# Fitting a minibinder to the mixed surface of LpqT

This site on LpqT, a putative lipoprotein from Mycobacterium leprae, poses a problem of mixed chemistry. Its strands carry hydrophobic side chains alongside polar and charged ones, and the surrounding helices and loops add acids, amides and aromatic rings. A binder has to cover the oily patches while compensating the polar groups it separates from water.

Target sequence: CGTKTPDYQLILSKSSTTTTTTPDKPIPLPQYLESIGVTGQQVAPSSLPGLTVSIPTPPGWSPYSNPNITPETLIIAKSGKYPTARLVAFKLRGDFDPTQVIKHGNDDAQLFENFRQLDVSTANYNGFPSAMIQGSYDLEGRRLHAWNRIVIPTGPPPSKQQYLVQLTITSLANEAVAQSNDIEAIIRGFVVAPK

Starting binder, 75 residues in three helices: EEEEEEKEILSLANFILAMMLGQGAPEDEEYMFEKVIKYIAKFLRNLGRFSPKAVRKVIKELKKKLEEYKKYKKR

This is the structural model for those sequences.
């Protein structure tokens, strides 16, 4: 078989296959968006007109909040600790080419301390432009593993409103394998689709 | 005008916070918040298009939120 494109469902395994689009220079996504005049307003993932954006809650996980978390942010955690999943959405304003935005979609992760990339993709997600990266990095004496996906869905006519949706799943690196069933359930159940 | 500039700075800062804070575990949230605030301050200063007064005011507001978080969090 001459097909080298990974099956998206197989990416949920701990595959080490890497396909990289090499940007000229990593630019944090908010910095890139600012440079092209695009602004974002946070909205609740459940509140996108004409779009369904959601994640499942595995057994043993529960919602998490604190005073610094906006009501629009969805966080679930296992016993208030790692692993965690964080789902946010932004209404985007301004003119932009989603494929150019996606080129910078994984740059933020690459700026983490001692980041080691394990997997990356810029394949569309359910027909929408998307960037996914997973890897490990250092934080405060601990090694963390993160799986991150951004999606730029477009809402229905007439507005065709564009959004930025981000799902981040973070675990202690030494527990990522043991937690893989829950993490994979969230990834597999992550919905960004027309209503 | 200065109020509109502060709103723009705050909107950008909140956008950066939302994109860079990738964890919900309490033991790392305080540390991550501090690091992201430092990054936001450097980013805004390097842009050079916002008044230093407006930047300092927004950063001061973000630091207030961090202090409120520290009080909320039990250790």
């Amino acid at each position: 078989c001459g097909t080298k494109t990974p099956d998206y469902q197989l990416i949920l395994s701990k595959s080490s296959t890497t396909t990289t689009t090499t940007p000229d220079k990593p630019i944090p996504l908010p910095q890139y968006l600012e440079s092209i005049g695009v602004t974002g307003q946070q909205v609740a993932p459940s509140s996108l007109p004409g779009l369904t954006v959601s994640i499942p809650t595995p057994p043993g996980w529960s919602p998490y909040s604190n005073p610094n978390i906006t009501p629009e942010t969805l966080i679930i955690a296992k016993s208030g600790k790692y692993p965690t999943a964080r789902l946010v959405a932004f209404k985007l304003r301004g003119d932009f080419d989603p494929t150019q935005v996606i080129k910078h979609g994984n740059d933020d992760a690459q700026l983490f301390e001692n980041f080691r990339q394990l997997d990356v993709s810029t394949a569309n997600y359910n027909g929408f432009p998307s960037a996914m990266i997973q890897g490990s990095y250092d934080l405060e004496g601990r090694r963390l593993h993160a799986w991150n996906r951004i999606v730029i869905p477009t809402g229905p006519p007439p507005s065709k409103q564009q959004y930025l949706v981000q799902l981040t799943i973070t675990s202690l690196a030494n527990e990522a394998v043991a937690q893989s069933n829950d993490i994979e359930a969230i990834i597999r159940g992550f919905v960004v689709a027309p209503k | 005008e200065e109020e509109e500039e502060e709103k723009e700075i705050l909107s950008l800062a909140n956008f950066i916070l939302a994109m860079m804070l990738g964890q919900g575990a309490p033991e790392d949230e305080e540390y991550m918040f501090e690091k992201v605030i430092k990054y936001i301050a450097k980013f805004l200063r390097n842009l050079g298009r916002f008044s230093p007064k407006a930047v300092r005011k927004v950063i001061k507001e973000l630091k207030k939120k961090l202090e409120e978080y520290k009080k909320y969090k039990k250790r």

All structures here are predicted, and every verdict on binding is computed from them rather than measured. Each candidate carries one or more replacements in the baseline, the best binder so far.

## 1. D28->S, F33->M and Y72->W

Together, these replacements greatly strengthen predicted binding. In the binder's first loop, S28 gives up the aspartate's salt bridge to target R142, keeps a hydrogen bond to Y82 and adds one to E140. M33 and W72 touch the same target residues as their predecessors, N68 and N66/P67 respectively.

The binder also shifts, and its first helix gains hydrogen bonds to target Q166 and T168. That reseating may explain the gain, though no single replacement can be credited. This candidate becomes the baseline.

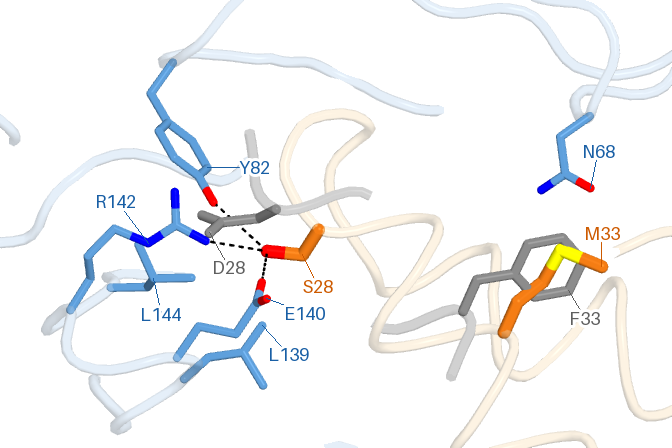
D28->S and F33->M near target N68, Y82, E140 and R142, with old side chains gray, new ones orange and target residues blue. The close-ups each come from a single predicted structure, whose polar contacts are dashed; the discussion ignores those that don't recur across predictions.

## 2. P26->W, Y69->N and W72->F

Relative to the baseline, this combination sharply reduces predicted binding. In the loop, W26 loses proline's contact with target I75 and reaches G80 and K81. On helix 3, N69 hydrogen bonds to target N68, while F72 loses N66. Hydrogen bonds from helix 1 to target Q166 also disappear, but the blame cannot be divided among the replacements.

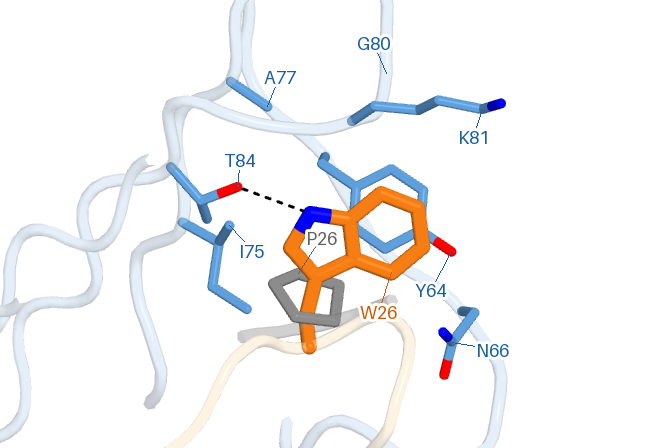
P26->W among target Y64, I75, G80, K81 and T84.

## 3. E29->I

Built from the baseline, the E29->I variant is predicted to be a much weaker binder. The glutamate, on helix 2, forms a salt bridge with target R86 and a hydrogen bond with N68. Isoleucine can make neither and rests against target I69, which is probably poor compensation.

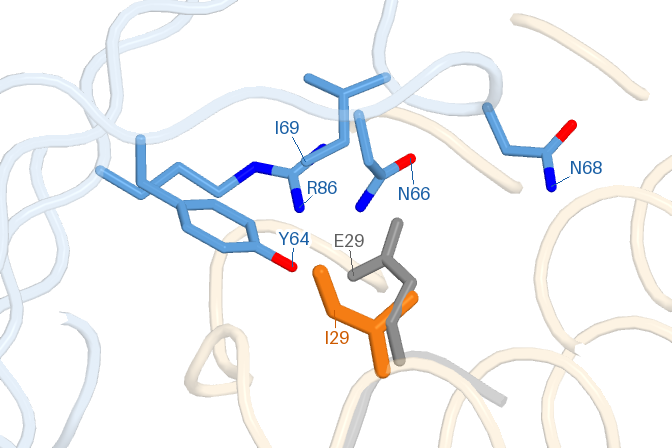
E29->I near target N68, I69 and R86.

## 4. P26->S

The model says P26->S greatly weakens the interface. Proline lies against target Y64, I75 and T84, whereas serine retains only Y64. A small polar residue probably covers this patch poorly and may also loosen the loop.

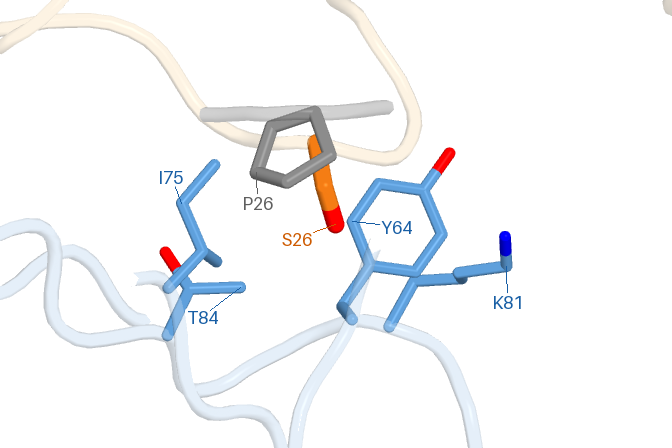
P26->S beside target Y64, I75 and T84.

## 5. M33->Q, F43->Y and L47->H

These helix 2 replacements markedly weaken predicted binding. Q33 and Y43 exchange packing for hydrogen bonds to target N68 and E34 respectively, while H47 loses leucine's steady contact with E34. Farther away, the backbones of binder L21 and G24 release target R86. The new polar contacts apparently fail to cover these losses.

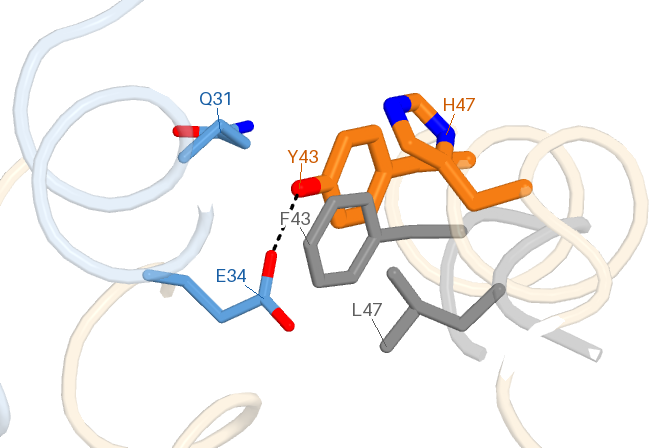
F43->Y and L47->H beside target Q31 and E34.

## 6. M19->K

The computed effect of M19->K is to improve binding. On helix 1, lysine preserves methionine's packing against target L29, P30, F90 and L164, along with the backbone hydrogen bond to Q166. It adds a salt bridge to target D108 and a side-chain hydrogen bond to Q166. A long hydrocarbon stem with a charged tip seems to suit both sides of this pocket's chemistry. K19 joins the baseline.

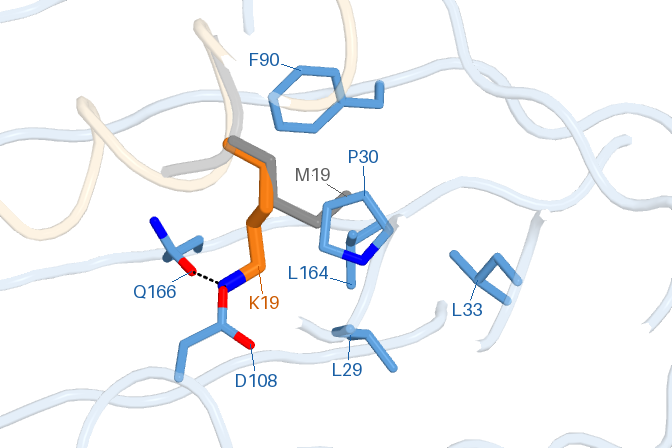
M19->K among target L29, P30, F90, D108, L164 and Q166.

## 7. G24->V

Made from that new baseline, G24->V is the stronger binder in the prediction. The loop glycine only grazes target R86, whereas valine hydrogen bonds to it through the backbone and lies against target F112. The branched side chain may steady the loop while covering aromatic surface. V24 is carried forward.

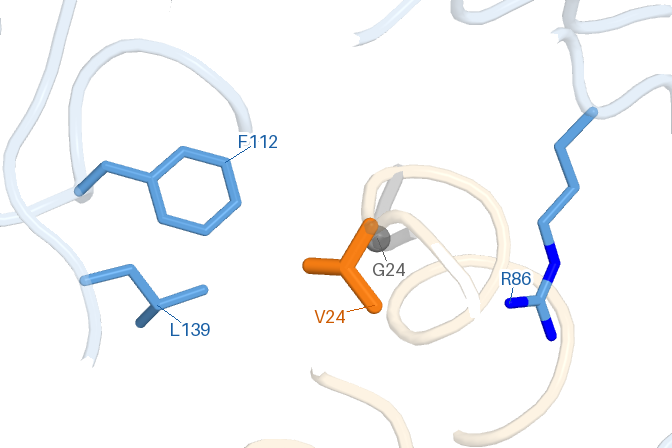
G24->V near target R86, F112 and L139.

## 8. F15->E, Q23->N and P26->M

According to the model, this set severely weakens the interface, and the binder can no longer be placed reliably. In the baseline, F15 covers target P30, L33, G40 and F90, Q23 meets D108 and F112, and P26 occupies the Y64 patch. Putting a charge on the hydrophobic surface under F15 is a plausible cause, but no replacement is isolated and there are no trustworthy new contacts to inspect.

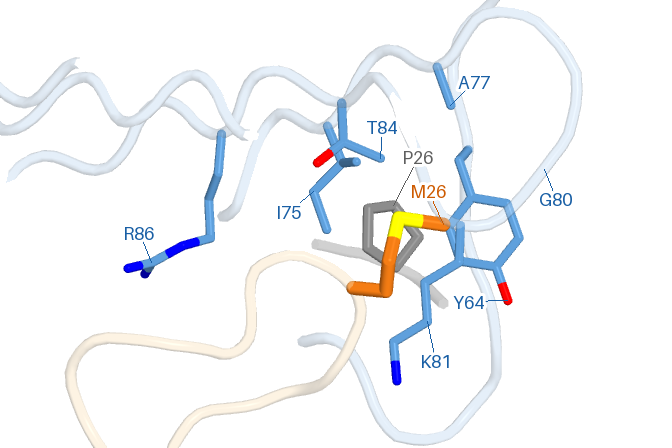
P26->M with target Y64, I75 and T84.

## 9. F43->Y

F43->Y leaves predicted binding essentially unchanged. The ring on helix 2 stays against target Q31, reaches P6 and now hydrogen bonds to E34. Such a bond may merely replace one with water. The baseline keeps phenylalanine.

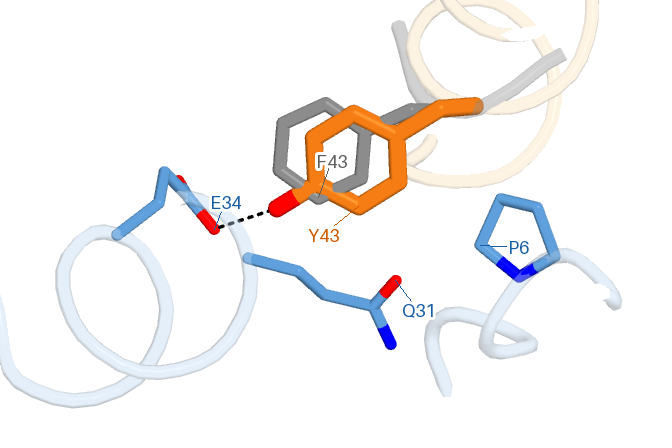
F43->Y beside target P6, Q31 and E34.

## 10. Y69->H

Compared with the baseline, Y69->H does almost nothing to modelled binding. Histidine, on helix 3, still leans on target N68 but loses tyrosine's packing and hydrogen bond with N66. Those contacts appear dispensable, though without a gain Y69 stays.

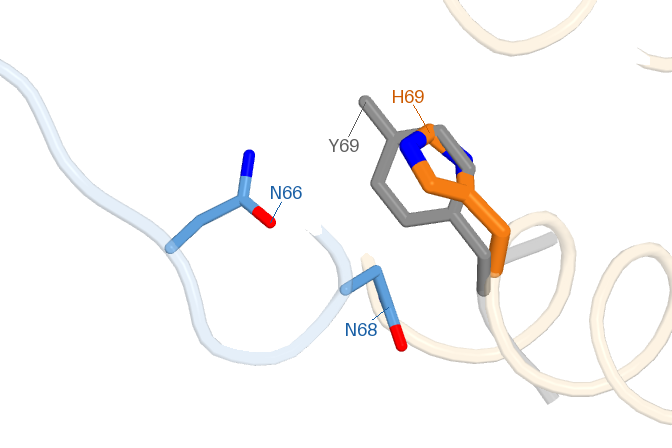
Y69->H next to target N66 and N68.

## 11. I16->T

The I16->T candidate is expected to bind neither more nor less tightly than the baseline. Both side chains are beta-branched and reach target P30 from helix 1, so shape may matter more here than hydrophobicity. I16 is retained.

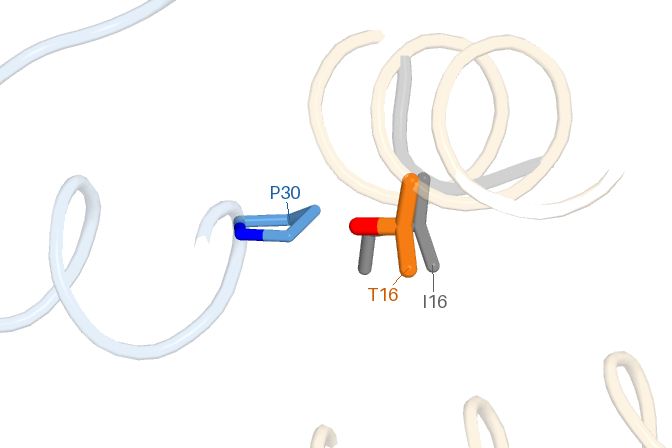
I16->T against target P30.

## 12. G22->Q

In the model, G22->Q weakens the interface substantially. Glycine, near the end of helix 1, hydrogen bonds through its backbone to target T168. Glutamine reaches target V88 and hydrogen bonds to R86, Q166 and T168, but binder K19 loses its backbone bond to Q166. The added bulk probably crowds a close approach to the target's strands, so extra contacts need not mean a better fit.

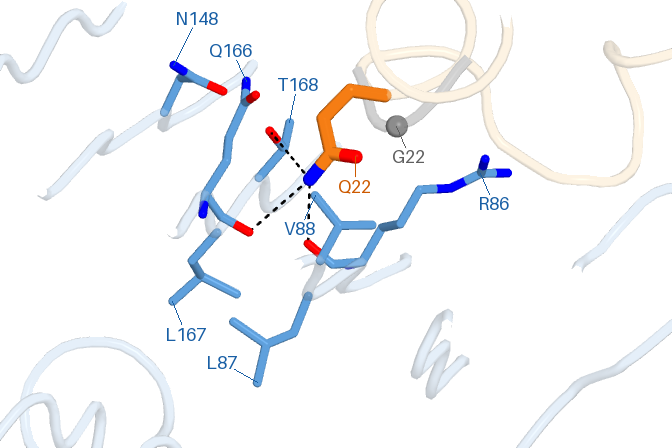
G22->Q among target R86, V88, Q166 and T168.

## 13. P26->F

P26->F leaves computed binding about where it was. Unlike serine, phenylalanine keeps proline's contacts with target Y64, I75 and T84, and it extends to A77, G80 and K81. This suggests that covering the patch matters more than proline's rigidity. The baseline keeps P26.

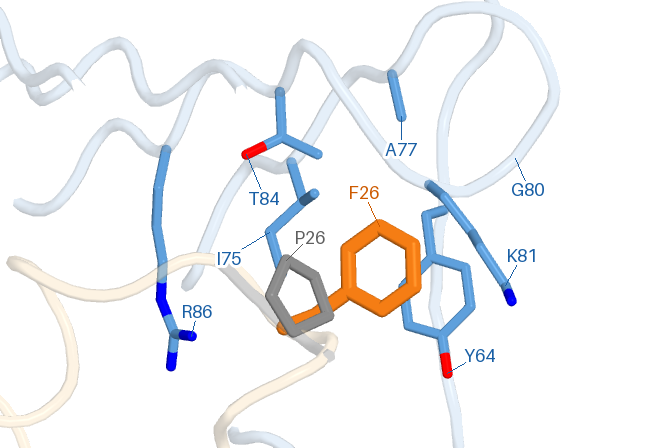
P26->F among target Y64, I75, A77, K81 and T84.

## 14. S11->E, S28->N and R56->K

The net effect of these replacements on predicted binding is negligible. On helix 1, E11 turns a glancing contact with target G40 into a salt bridge with R93. The loop's N28 keeps the hydrogen bond to target E140, adds one to Y82 and touches L139. Position 56, on helix 3, has no lasting target contact either way. The cost of shedding water may offset the new bonds, and none of the replacements is kept.

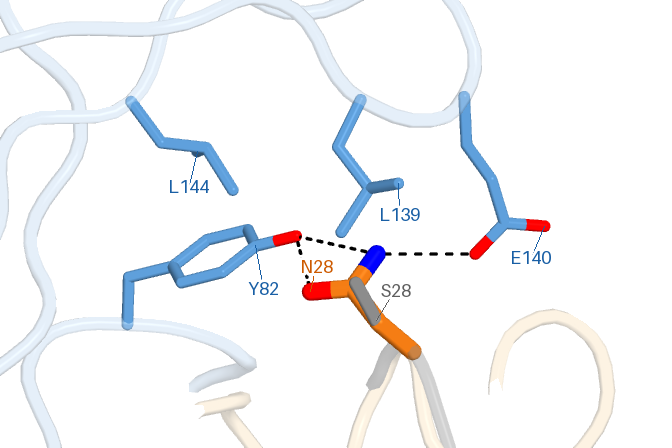
S28->N near target Y82, L139 and E140.

## 15. L47->H

Derived from the baseline, L47->H is modelled as neither stronger nor weaker. Histidine keeps leucine's contact with target E34 and adds a hydrogen bond, unlike in candidate 5. With F43->Y also neutral alone, that earlier loss could reflect M33->Q, the combination or the different baseline. L47 stays.

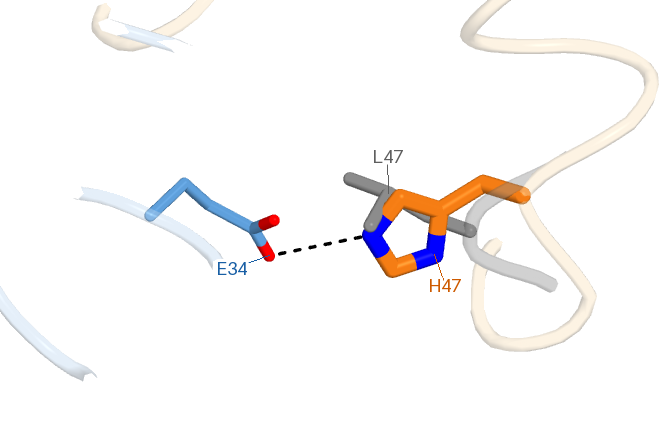
L47->H beside target E34.

## 16. K19->M, S28->D and W72->Y

The model finds that restoring these starting residues weakens the interface. M19 keeps the hydrophobic contacts but lacks lysine's salt bridge to target D108 and side-chain bond to Q166. D28 regains target R142, and Y72 meets target N66 and P67 as tryptophan does. Candidate 6 points to the lost lysine, although the other replacements may contribute.

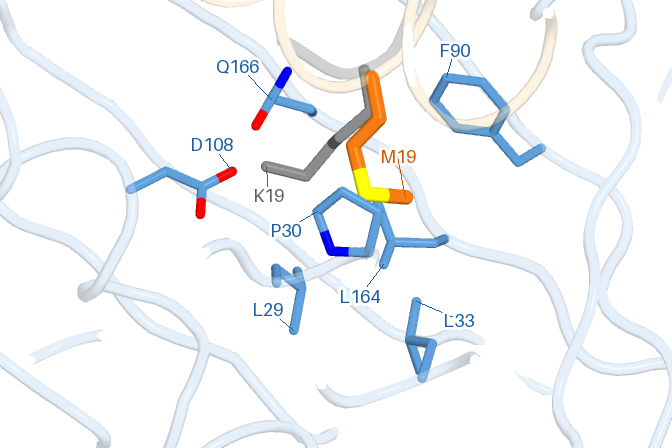
K19->M among target L29, L33, F90, D108 and Q166.

## 17. Q23->R

Q23->R makes no appreciable difference to predicted binding. At the end of helix 1, arginine keeps glutamine's contacts with target D108 and F112, reaches A109 and Q166, and hydrogen bonds to N148. The contacts do not explain why this brings no gain. Q23 remains.

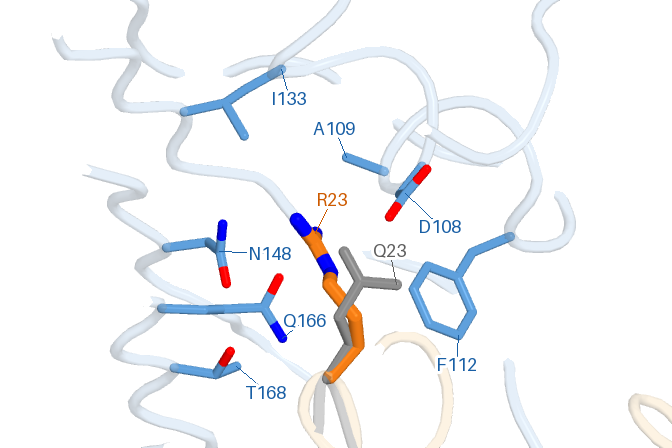
Q23->R near target D108, F112, N148 and Q166.

## 18. K19->T

Against the baseline, K19->T cuts predicted binding steeply. Threonine still touches target P30 and F90 but loses L29, L164, D108 and Q166. It is probably too short to supply either the broad packing that methionine and lysine share or the polar bonds that lysine adds.

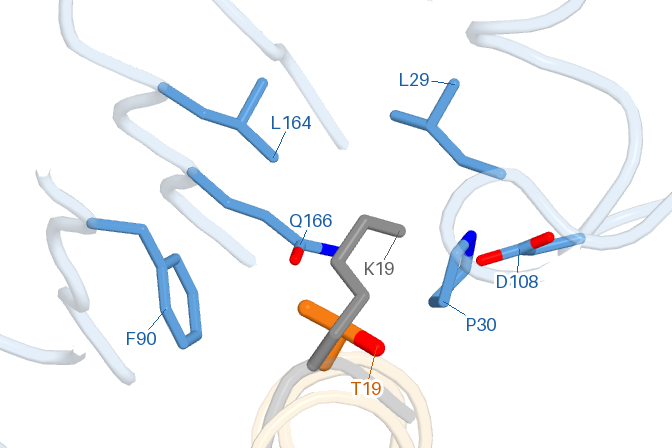
K19->T with target P30, F90, D108, L164 and Q166.

## 19. S28->L

The S28->L variant is predicted to bind about as well as its parent. In the loop, leucine trades serine's hydrogen bond to target E140 for packing against L139, R142 and L144. Polar and nonpolar contacts seem to serve similarly here, and S28 is kept.

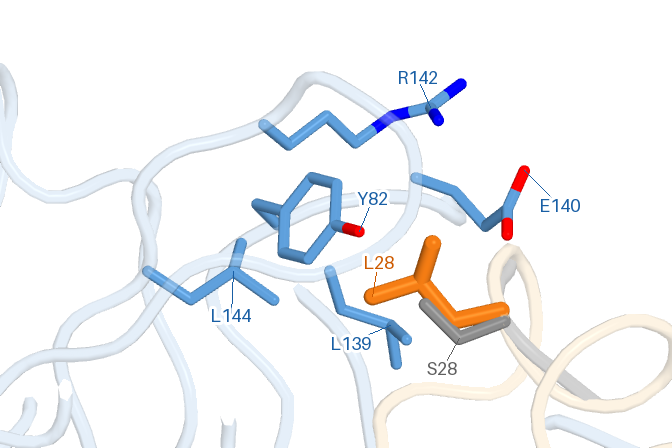
S28->L among target L139, E140, R142 and L144.

## What LpqT wants from a binder

The best design overall is candidate 7, which carries M19->K, G24->V, D28->S, F33->M and Y72->W. It is predicted to bind far better than the starting design, with a confidently modelled interface.

Final sequence: EEEEEEKEILSLANFILAKMLGQVAPESEEYMMEKVIKYIAKFLRNLGRFSPKAVRKVIKELKKKLEEYKKWKKR

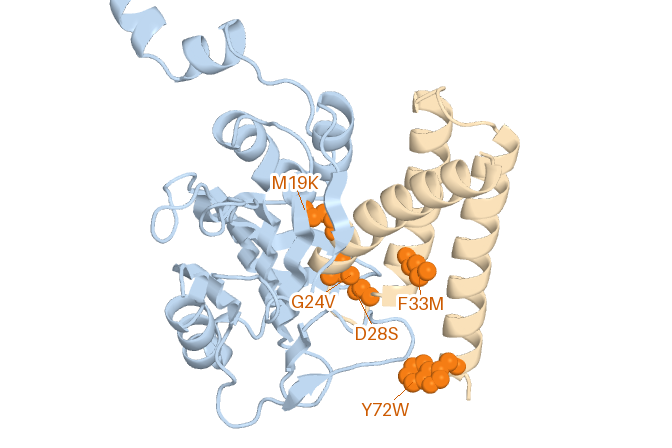
The whole final complex, with the target pale blue, the binder pale orange and side chains that differ from the start as orange spheres.

The predictions favor an interface centered on the end of helix 1, the following loop and the start of helix 2. Binder position 19 does best with lysine, long enough to cross target F90 and L164 and pair with D108. Glycine at 22 appears to allow a close backbone approach to target T168, and valine at 24 covers F112 while its backbone meets R86. Position 26 favors a nonpolar ring, proline or phenylalanine, over target Y64, I75 and T84. Position 29 favors glutamate opposite target R86. Keeping binder F15 hydrophobic is prudent, although it is only tested in combination.

Binder positions 16, 23, 28, 43, 47 and 69 tolerate the single replacements tried, but extra hydrogen bonds among them bring no clear predicted gain. The changes to avoid are a short polar residue at 19 or 26, bulk at 22 and a hydrophobic replacement for the acid at 29. Overall, the predictions favor adding polar partners where the existing packing and backbone hydrogen bonds can be preserved.